The starting design is a 93-residue minibinder that lies against a largely helical face of a DUF3572 family protein from Salinarimonadaceae. All structures and outcomes described here are computational predictions, not assay results.

Target: MKLPSPDQARETAIAVFARIVADEERLGRFFDLTGLRPDGIREASTTPQFFEAVLDHVVNYEPLLVEIAAELDMDPHAIVAAHACLAPRPPE

Starting design: SITLKDIIEKLAKKYKKKYPDYSEEELKSDVAFQIVVVFKEIDKKVNLKKIVRELRKLGIDPGYGFSFDEKKDKEFMKDLKKLLKKYVKEKKQ

Folding the sequences together gives this model.
């Protein structure tokens, strides 16, 4: 299984976050669980850490992962791969 | 025919007056993101990753949308959805 490029992973993360924003319950949970404030997201979204956090939120909650993957017409594994692409490498 | 670039430029210019603290570039990024947010409502079969890629090829990186409740800026959402419906209709030809 080949990991996506950083650009492809960013495109996936943007699409994933759009599906969260489109649903008030999903967005409320995202803010509650990540601790991000609505008025701080514009600045945060200019950083790669934001998109990693978006994908981390989804990957760690399987019901949401499955729903969003279906809505994007994607295999859930592709979202997991995008997260792996953006996640920090563990130390060796 | 109307393009996504046309929609973004038109709405960023129109809403610059309402949101004077945002630059035109920030508004374009915000409008682009809102296109991705609402597109499934207008065309349930759309490939959203492809839409994001198309927007980025225009030099408009969809960022976080407006920090406003959809209910609070219903005029913007009405304008956006109207233009997106036109775009989708023209693309199905």
């Amino acid at each position: 299984m080949k990991l996506p490029s950083p650009d492809q992973a960013r495109e996936t993360a943007i699409a994933v976050f759009a599906r969260i924003v489109a649903d008030e319950e999903r967005l409320g949970r995202f803010f509650d669980l990540t601790g991000l404030r609505p008025d701080g997201i514009r600045e945060a979204s200019t950083t790669p850490q934001f998109f990693e956090a978006v994908l981390d939120h989804v990957v760690n909650y399987e019901p949401l992962l499955v729903e969003i993957a279906a809505e994007l017409d994607m295999d859930p594994h592709a979202i997991v791969a995008a997260h792996a692409c953006l996640a920090p490498r563990p130390p060796e | 025919s109307i393009t996504l670039k046309d929609i973004i430029e038109k709405l960023a210019k129109k809403y610059k007056k309402k949101y004077p603290d945002y630059s035109e570039e920030e508004l374009k990024s915000d409008v682009a993101f809102q296109i991705v947010v609402v597109f499934k409502e207008i065309d349930k079969k759309v490939n959203l990753k492809k839409i994001v890629r198309e927007l980025r090829k225009l030099g408009i990186d969809p960022g976080y949308g407006f920090s406003f409740d959809e209910k609070k800026d219903k005029e913007f959402m009405k304008d956006l959805k109207k233009l997106l419906k036109k775009y989708v209709k023209e693309k199905k030809q």

Binder helix 2 lays F33, V36 and V37 across a nonpolar strip formed by target I14, F17, A18, V21 and A22. On helix 3, binder L48 meets target R19 and L72, and V52 meets E11 and I14. A binder loop adds P62 against target I14 and Y64 against F17 and I41. Salt bridges flank this center, joining binder D30 to target R42, R53 to E11, R56 to D7 and E11, and D61 to R10.

## Mutant 1

V37N, R53E and S67E together are predicted to impair binding severely. Binder N37 trades valine's nonpolar contact with target A18, V21 and A22 for a hydrogen bond to the A22 backbone. R53E loses the salt bridge to target E11 and puts a like charge nearby, while position 67 stays off the interface. Either loss could be costly, and the starting design remains the parent.

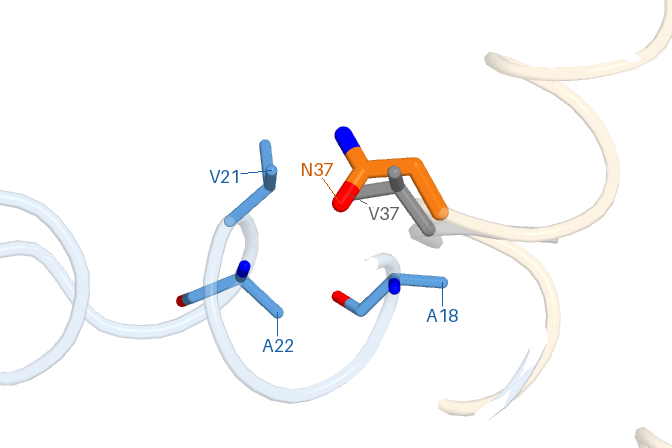
V37N beside target A18, V21 and A22, with the old side chain gray, the new one orange and target residues blue. These views use one predicted model apiece and draw its polar contacts as dashes; the text goes by what most predictions agree on, which may be fewer bonds.

## Mutant 2

With F33Y, V37F and Y64Q, predicted binding is greatly reduced. The binder shifts, and Y33 only grazes target V21, where phenylalanine covered the strip from I14 to V21. Q64 leaves target F17 and I41 for T46, and binder F66 takes its place. F37 keeps valine's partners, but its bulk, like the new hydroxyl at 33, may prevent helix 2 from seating closely.

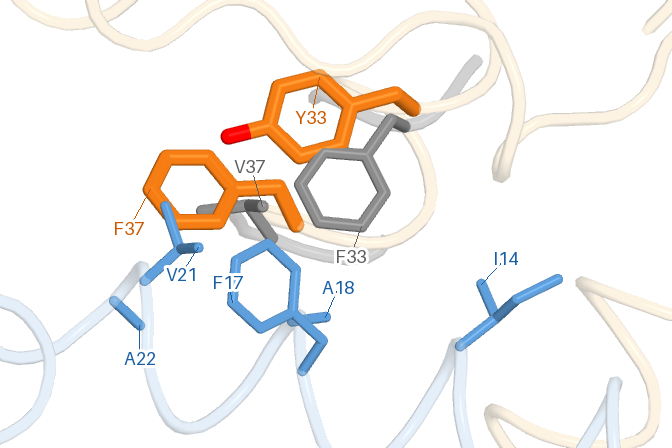
V37F and F33Y with target I14, F17, A18, V21 and A22.

## Mutant 3

E26I, D30Q, F33Y and L48E are predicted to be very damaging. The binder cannot be placed reliably, so only the old contacts offer clues. D30Q removes the charge that pairs with target R42, F33Y adds a hydroxyl at the nonpolar center, and L48E puts an acid where leucine meets target L72.

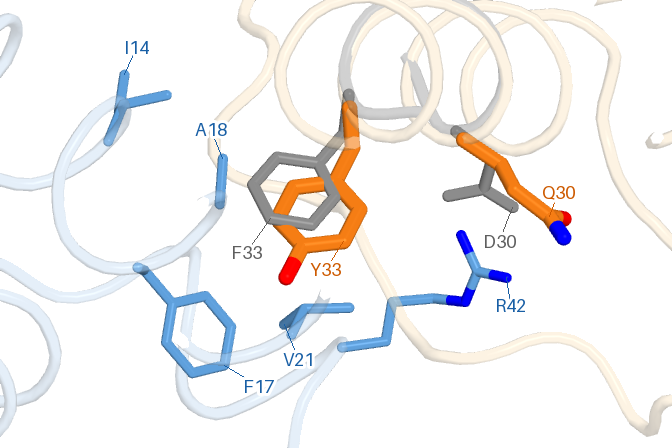
F33Y and D30Q, laid onto the parent's pose, with target I14, F17, A18, V21 and R42.

## Mutant 4

The combination Y22E, V36W, V52Y and Y64V is predicted to weaken binding. Binder E22 forms a salt bridge with target R42, and V64 touches F17, S45 and F50. However, W36 moves from target A18 toward I14 and A15, Y52 loses I14, and binder L48 comes away from L72. Two large rings replacing valines may be wedging the helices off the surface.

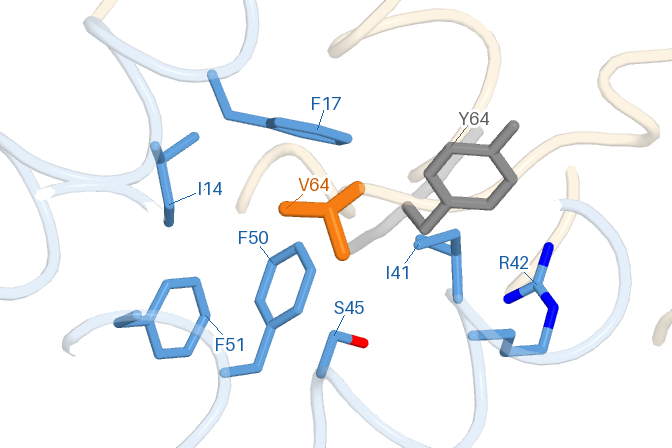
Y64V with target I14, F17, I41, R42, S45, F50 and F51.

## Mutant 5

F33I, K40L, D61T and Y64I are predicted to be highly harmful, and no dependable complex emerges. The mutations remove both rings that touch target F17, the hydrogen bond from binder K40 to the target E71 backbone, and the salt bridge from binder D61 to target R10. Their individual costs cannot be separated.

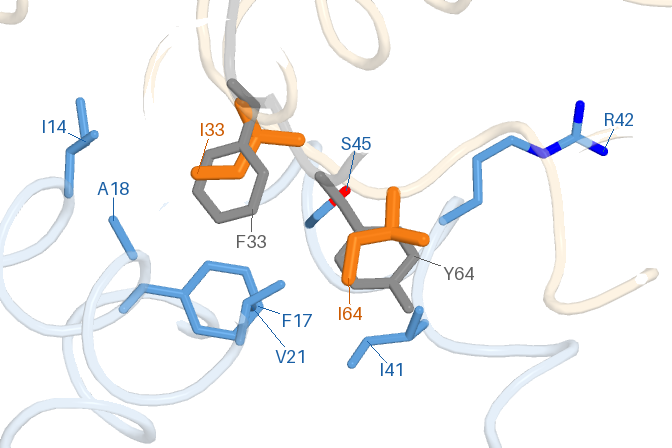
Y64I and F33I with target I14, F17, A18, V21, I41, R42 and S45.

## Mutant 6

Predicted binding is essentially unchanged by E26L, K49E and F66G. Despite its reversed charge, binder E49 still hydrogen-bonds to target T12 and touches M74, so this site seems not to need a positive charge. L26 gains contact with target R42, which the discarded F66 ring only brushes in the parent. The parent is kept.

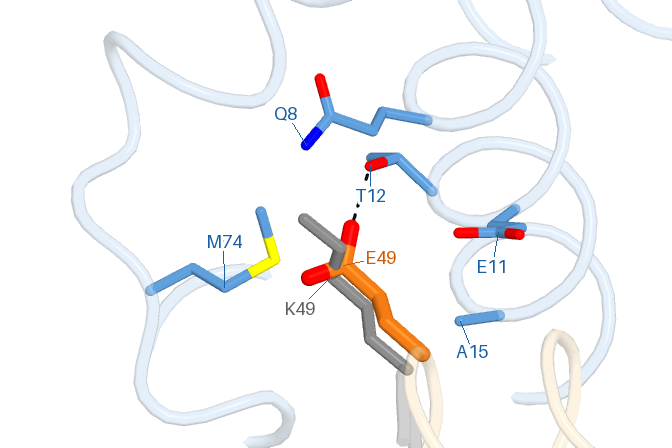
K49E with target Q8, E11, T12, A15 and M74.

## Mutant 7

Y22F, D30E, F33G and Y64I are predicted to impair binding. Glycine at binder position 33 leaves nothing to contact the nonpolar strip, and E30 touches target R42 without aspartate's salt bridge. Both are plausible costs. F22 stays against target R42, while I64 keeps F17 and exchanges I41 for S45 and F50.

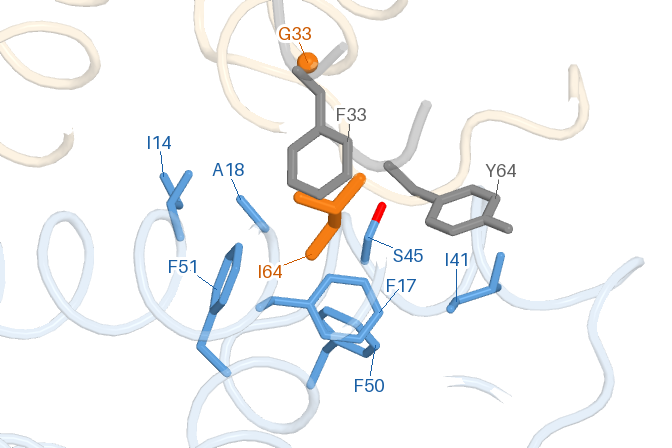
Y64I and F33G with target I14, F17, A18, I41, S45, F50 and F51.

## Mutant 8

For D30R, V37N and L48Y, predicted binding is sharply reduced, and the binder's position is uncertain. In the parent's arrangement, R30 would face the like charge of target R42, N37 would put an amide on the nonpolar strip, and Y48 might crowd target L72.

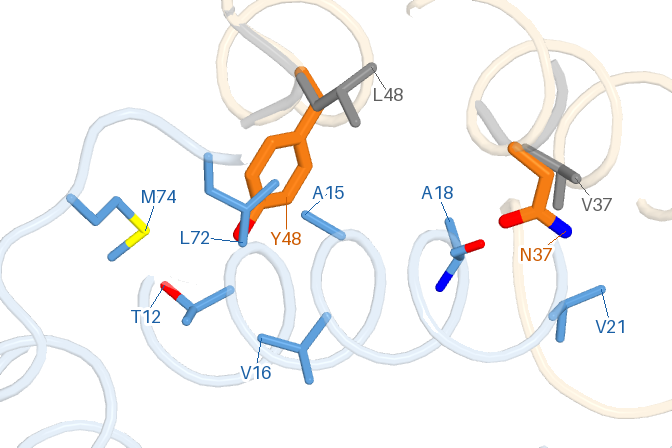
V37N and L48Y, laid onto the parent's pose, with target T12, A15, V16, A18, V21, L72 and M74.

## Mutant 9

Y22F, F33M, K49V and G63L are predicted to improve binding. Binder L63 rests against target S45, which glycine hardly reaches, and F22 keeps R42. M33 holds target F17 but covers less than phenylalanine, and V49 gives up T12 and M74 for E11. The added leucine surface and methionine's flexibility may help, though the contacts do not clearly explain the gain. This mutant becomes the parent, carrying all four mutations forward.

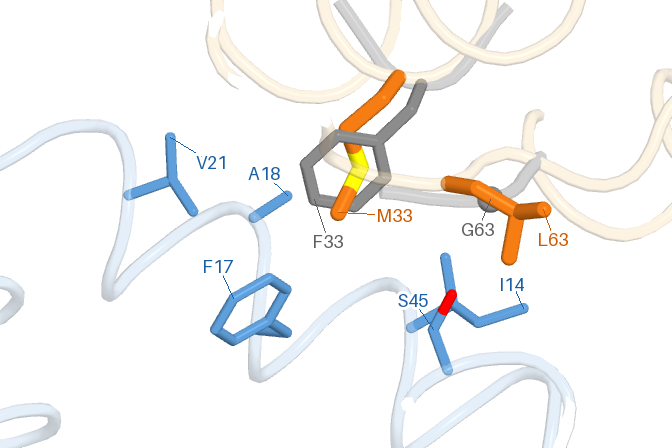
F33M and G63L with target I14, F17, A18, V21 and S45.

## Mutant 10

S67D, F68L and K91Q are predicted to be tolerated, with no real gain. Binder position 67 loses a glancing contact with target R42, L68 just reaches P38, and position 91 on helix 4 stays clear of the target. Little changes at the interface, and the parent stands.

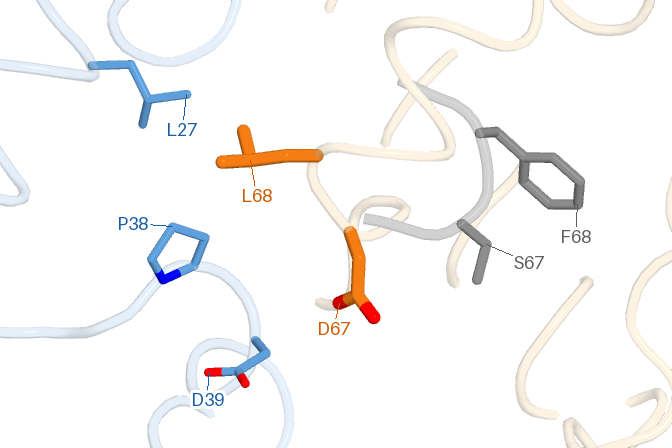
F68L and S67D, with the parent laid onto the new pose, near target L27, P38 and D39.

## Mutant 11

V37Y, K40Y, R56N and Y64I are predicted to be harmful. Binder Y37 loses target A18, Y40 lacks lysine's hydrogen bond to the E71 backbone, and N56 offers a hydrogen bond to E11 in place of salt bridges to D7 and E11. I64 gives up the ring's contacts with target F17, V21 and I41. Binder E26 takes over the R42 salt bridge from D30 and F66 reaches F17, apparently without making up the difference.

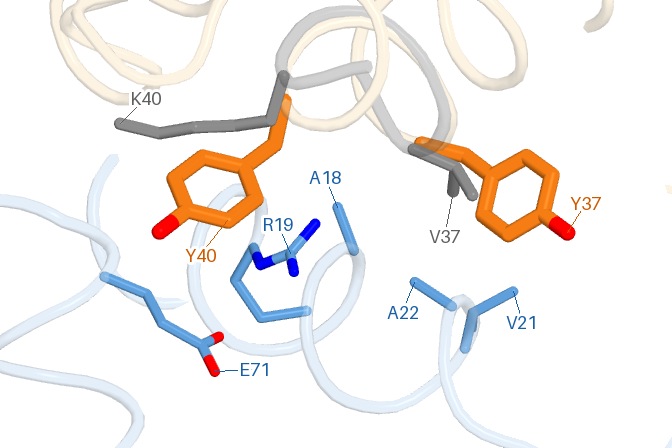
V37Y and K40Y with target A18, R19, V21, A22 and E71.

## Mutant 12

V46A, S67D and F68L leave predicted binding about the same. None of the new side chains makes lasting contact with the target, and only the faint touch of binder S67 on target R42 is lost. The parent is retained.

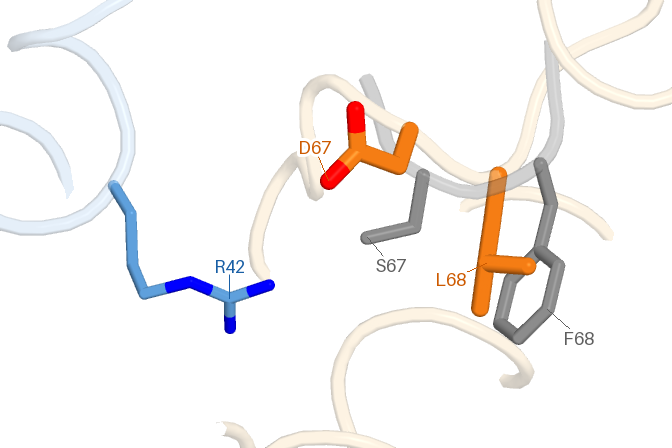
F68L and S67D near target R42.

## Mutant 13

I8V, Q34L and F68L are predicted to be harmless, though no better than the parent. Binder positions 8 and 34 stay out of the interface. L68 now settles against target L27, F31 and P38, yet this extra nonpolar contact brings no clear benefit, and the mutations are not kept.

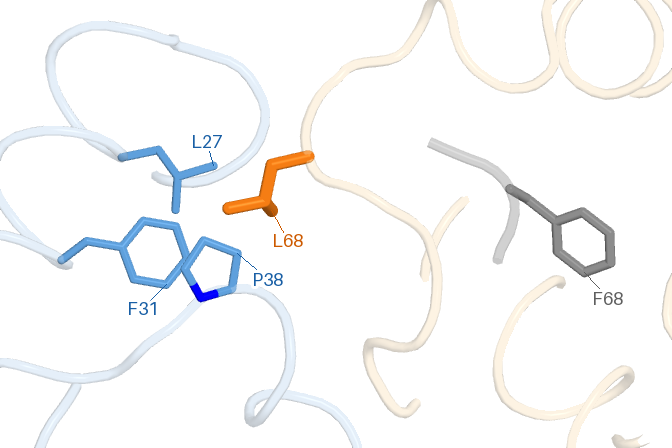
F68L, with the parent laid onto the new pose, against target L27, F31 and P38.

## Mutant 14

V37D, R56Q and S67D are predicted to weaken binding drastically, leaving no trustworthy docking. Since S67D is tolerated in mutants 10 and 12, suspicion falls on the other two. Binder D37 would bury a charge against target A18, V21 and A22, and Q56 cannot form salt bridges with D7 and E11.

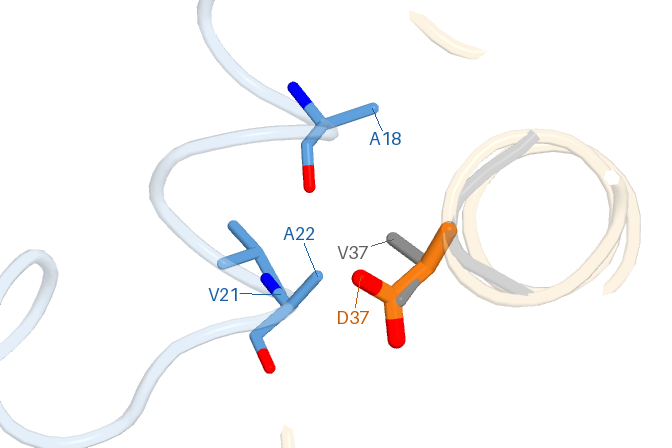
V37D, laid onto the parent's pose, with target A18, V21 and A22.

## Mutant 15

F68L, E70M and K91Q are predicted to strengthen binding. Where F68 makes no lasting contact, L68 now nestles among target F17, V21, L27 and I41. Binder L63 also gains target I14, and E26 forms a salt bridge with R42. Neither M70 nor Q91 engages the target. Because F68L brings no gain in mutants 10, 12 and 13, its effect seems to depend on context, and E70M may help indirectly by letting the loop rearrange. All three mutations pass into the new parent.

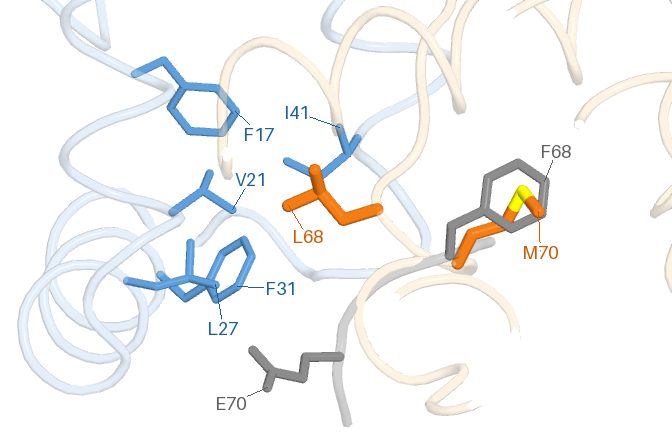
F68L and E70M, with the previous parent laid onto the new pose, near target F17, V21, L27, F31 and I41.

## Mutant 16

With D30H, V37L and V49W, predicted binding is much reduced. The binder slips, H30 loses the salt bridge to target R42, and E26 lets go of it too. L37 no longer reaches target V21. W49 makes broad new contact with target R10, E11, I14 and F51, but perhaps at the price of displacing helix 2. The parent stays.

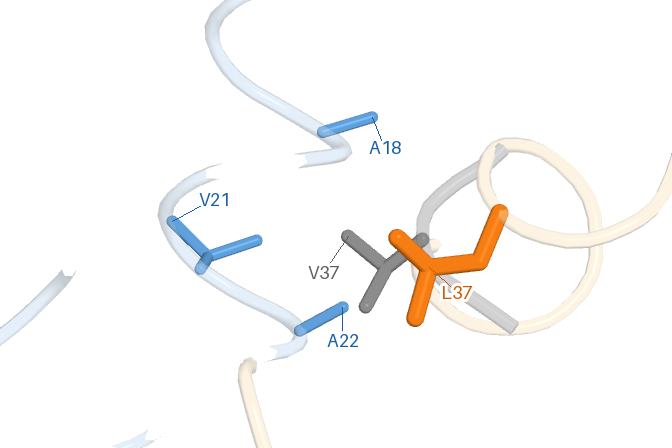
V37L with target A18, V21 and A22.

## Mutant 17

E26D, V37A, R56M and P62L are predicted to be severely damaging, and the binder docks differently. D26 keeps a salt bridge to target R42, but A37 loses the nonpolar strip. M56 leaves target D7 and E11 for F50 and F51, while L62 moves onto F17. Trimming the valine and removing arginine's charge probably cost the original arrangement two anchors.

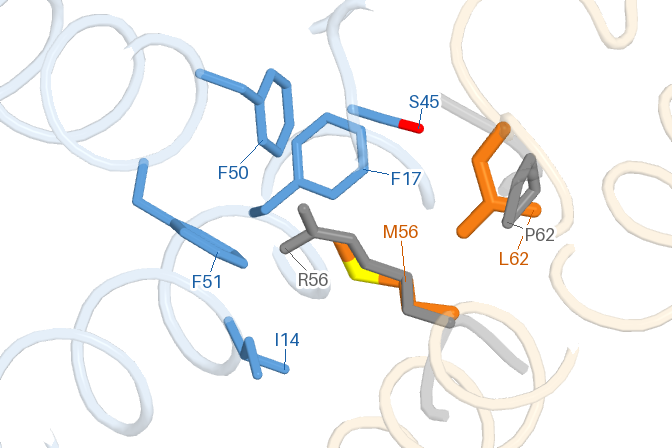
R56M and P62L, with the parent laid onto the new pose, near target I14, F17, S45, F50 and F51.

## What the target asks of a binder

The best design overall is mutant 15, which carries Y22F, F33M, K49V, G63L, F68L, E70M and K91Q. Its interface is modelled with confidence, and it is predicted to bind better than the starting design.

Final design: SITLKDIIEKLAKKYKKKYPDFSEEELKSDVAMQIVVVFKEIDKKVNLVKIVRELRKLGIDPLYGFSLDMKKDKEFMKDLKKLLKKYVKEQKQ

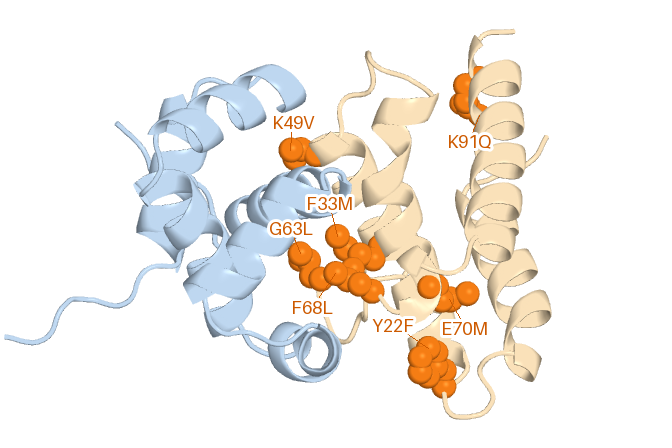
The final complex, with the target pale blue, the binder pale orange and side chains that differ from the start as orange spheres.

The predictions favor close-fitting nonpolar side chains on the target strip from I14 to A22: methionine or phenylalanine at binder position 33, valines at 36, 37 and 52, and L48 alongside against target A15 and L72. Every mutant that replaces V37 fares worse, whether the substitute is larger, smaller or polar, although none changes it alone.

They also favor a binder loop that extends this nonpolar contact. L63 and Y64 meet target F51, F66 lies against F17, I41, F50 and F51, and L68 sits among F17, V21, L27 and I41. Backbone hydrogen bonds tie the loop to target R42 and S45.

At the rim, the favored side chains complement the target: acidic E26 and D30 for target R42, basic R53 and R56 for its D7 and E11 patch, K40 for the E71 backbone, and K71 for E24. Binder positions 8, 34, 46 and 91 lie away from the interface and accept the substitutions tried. The predictions argue against polar groups on the central strip, bulky rings in place of its valines, and neutralizing or reversing the charges at binder positions 30, 53 and 56.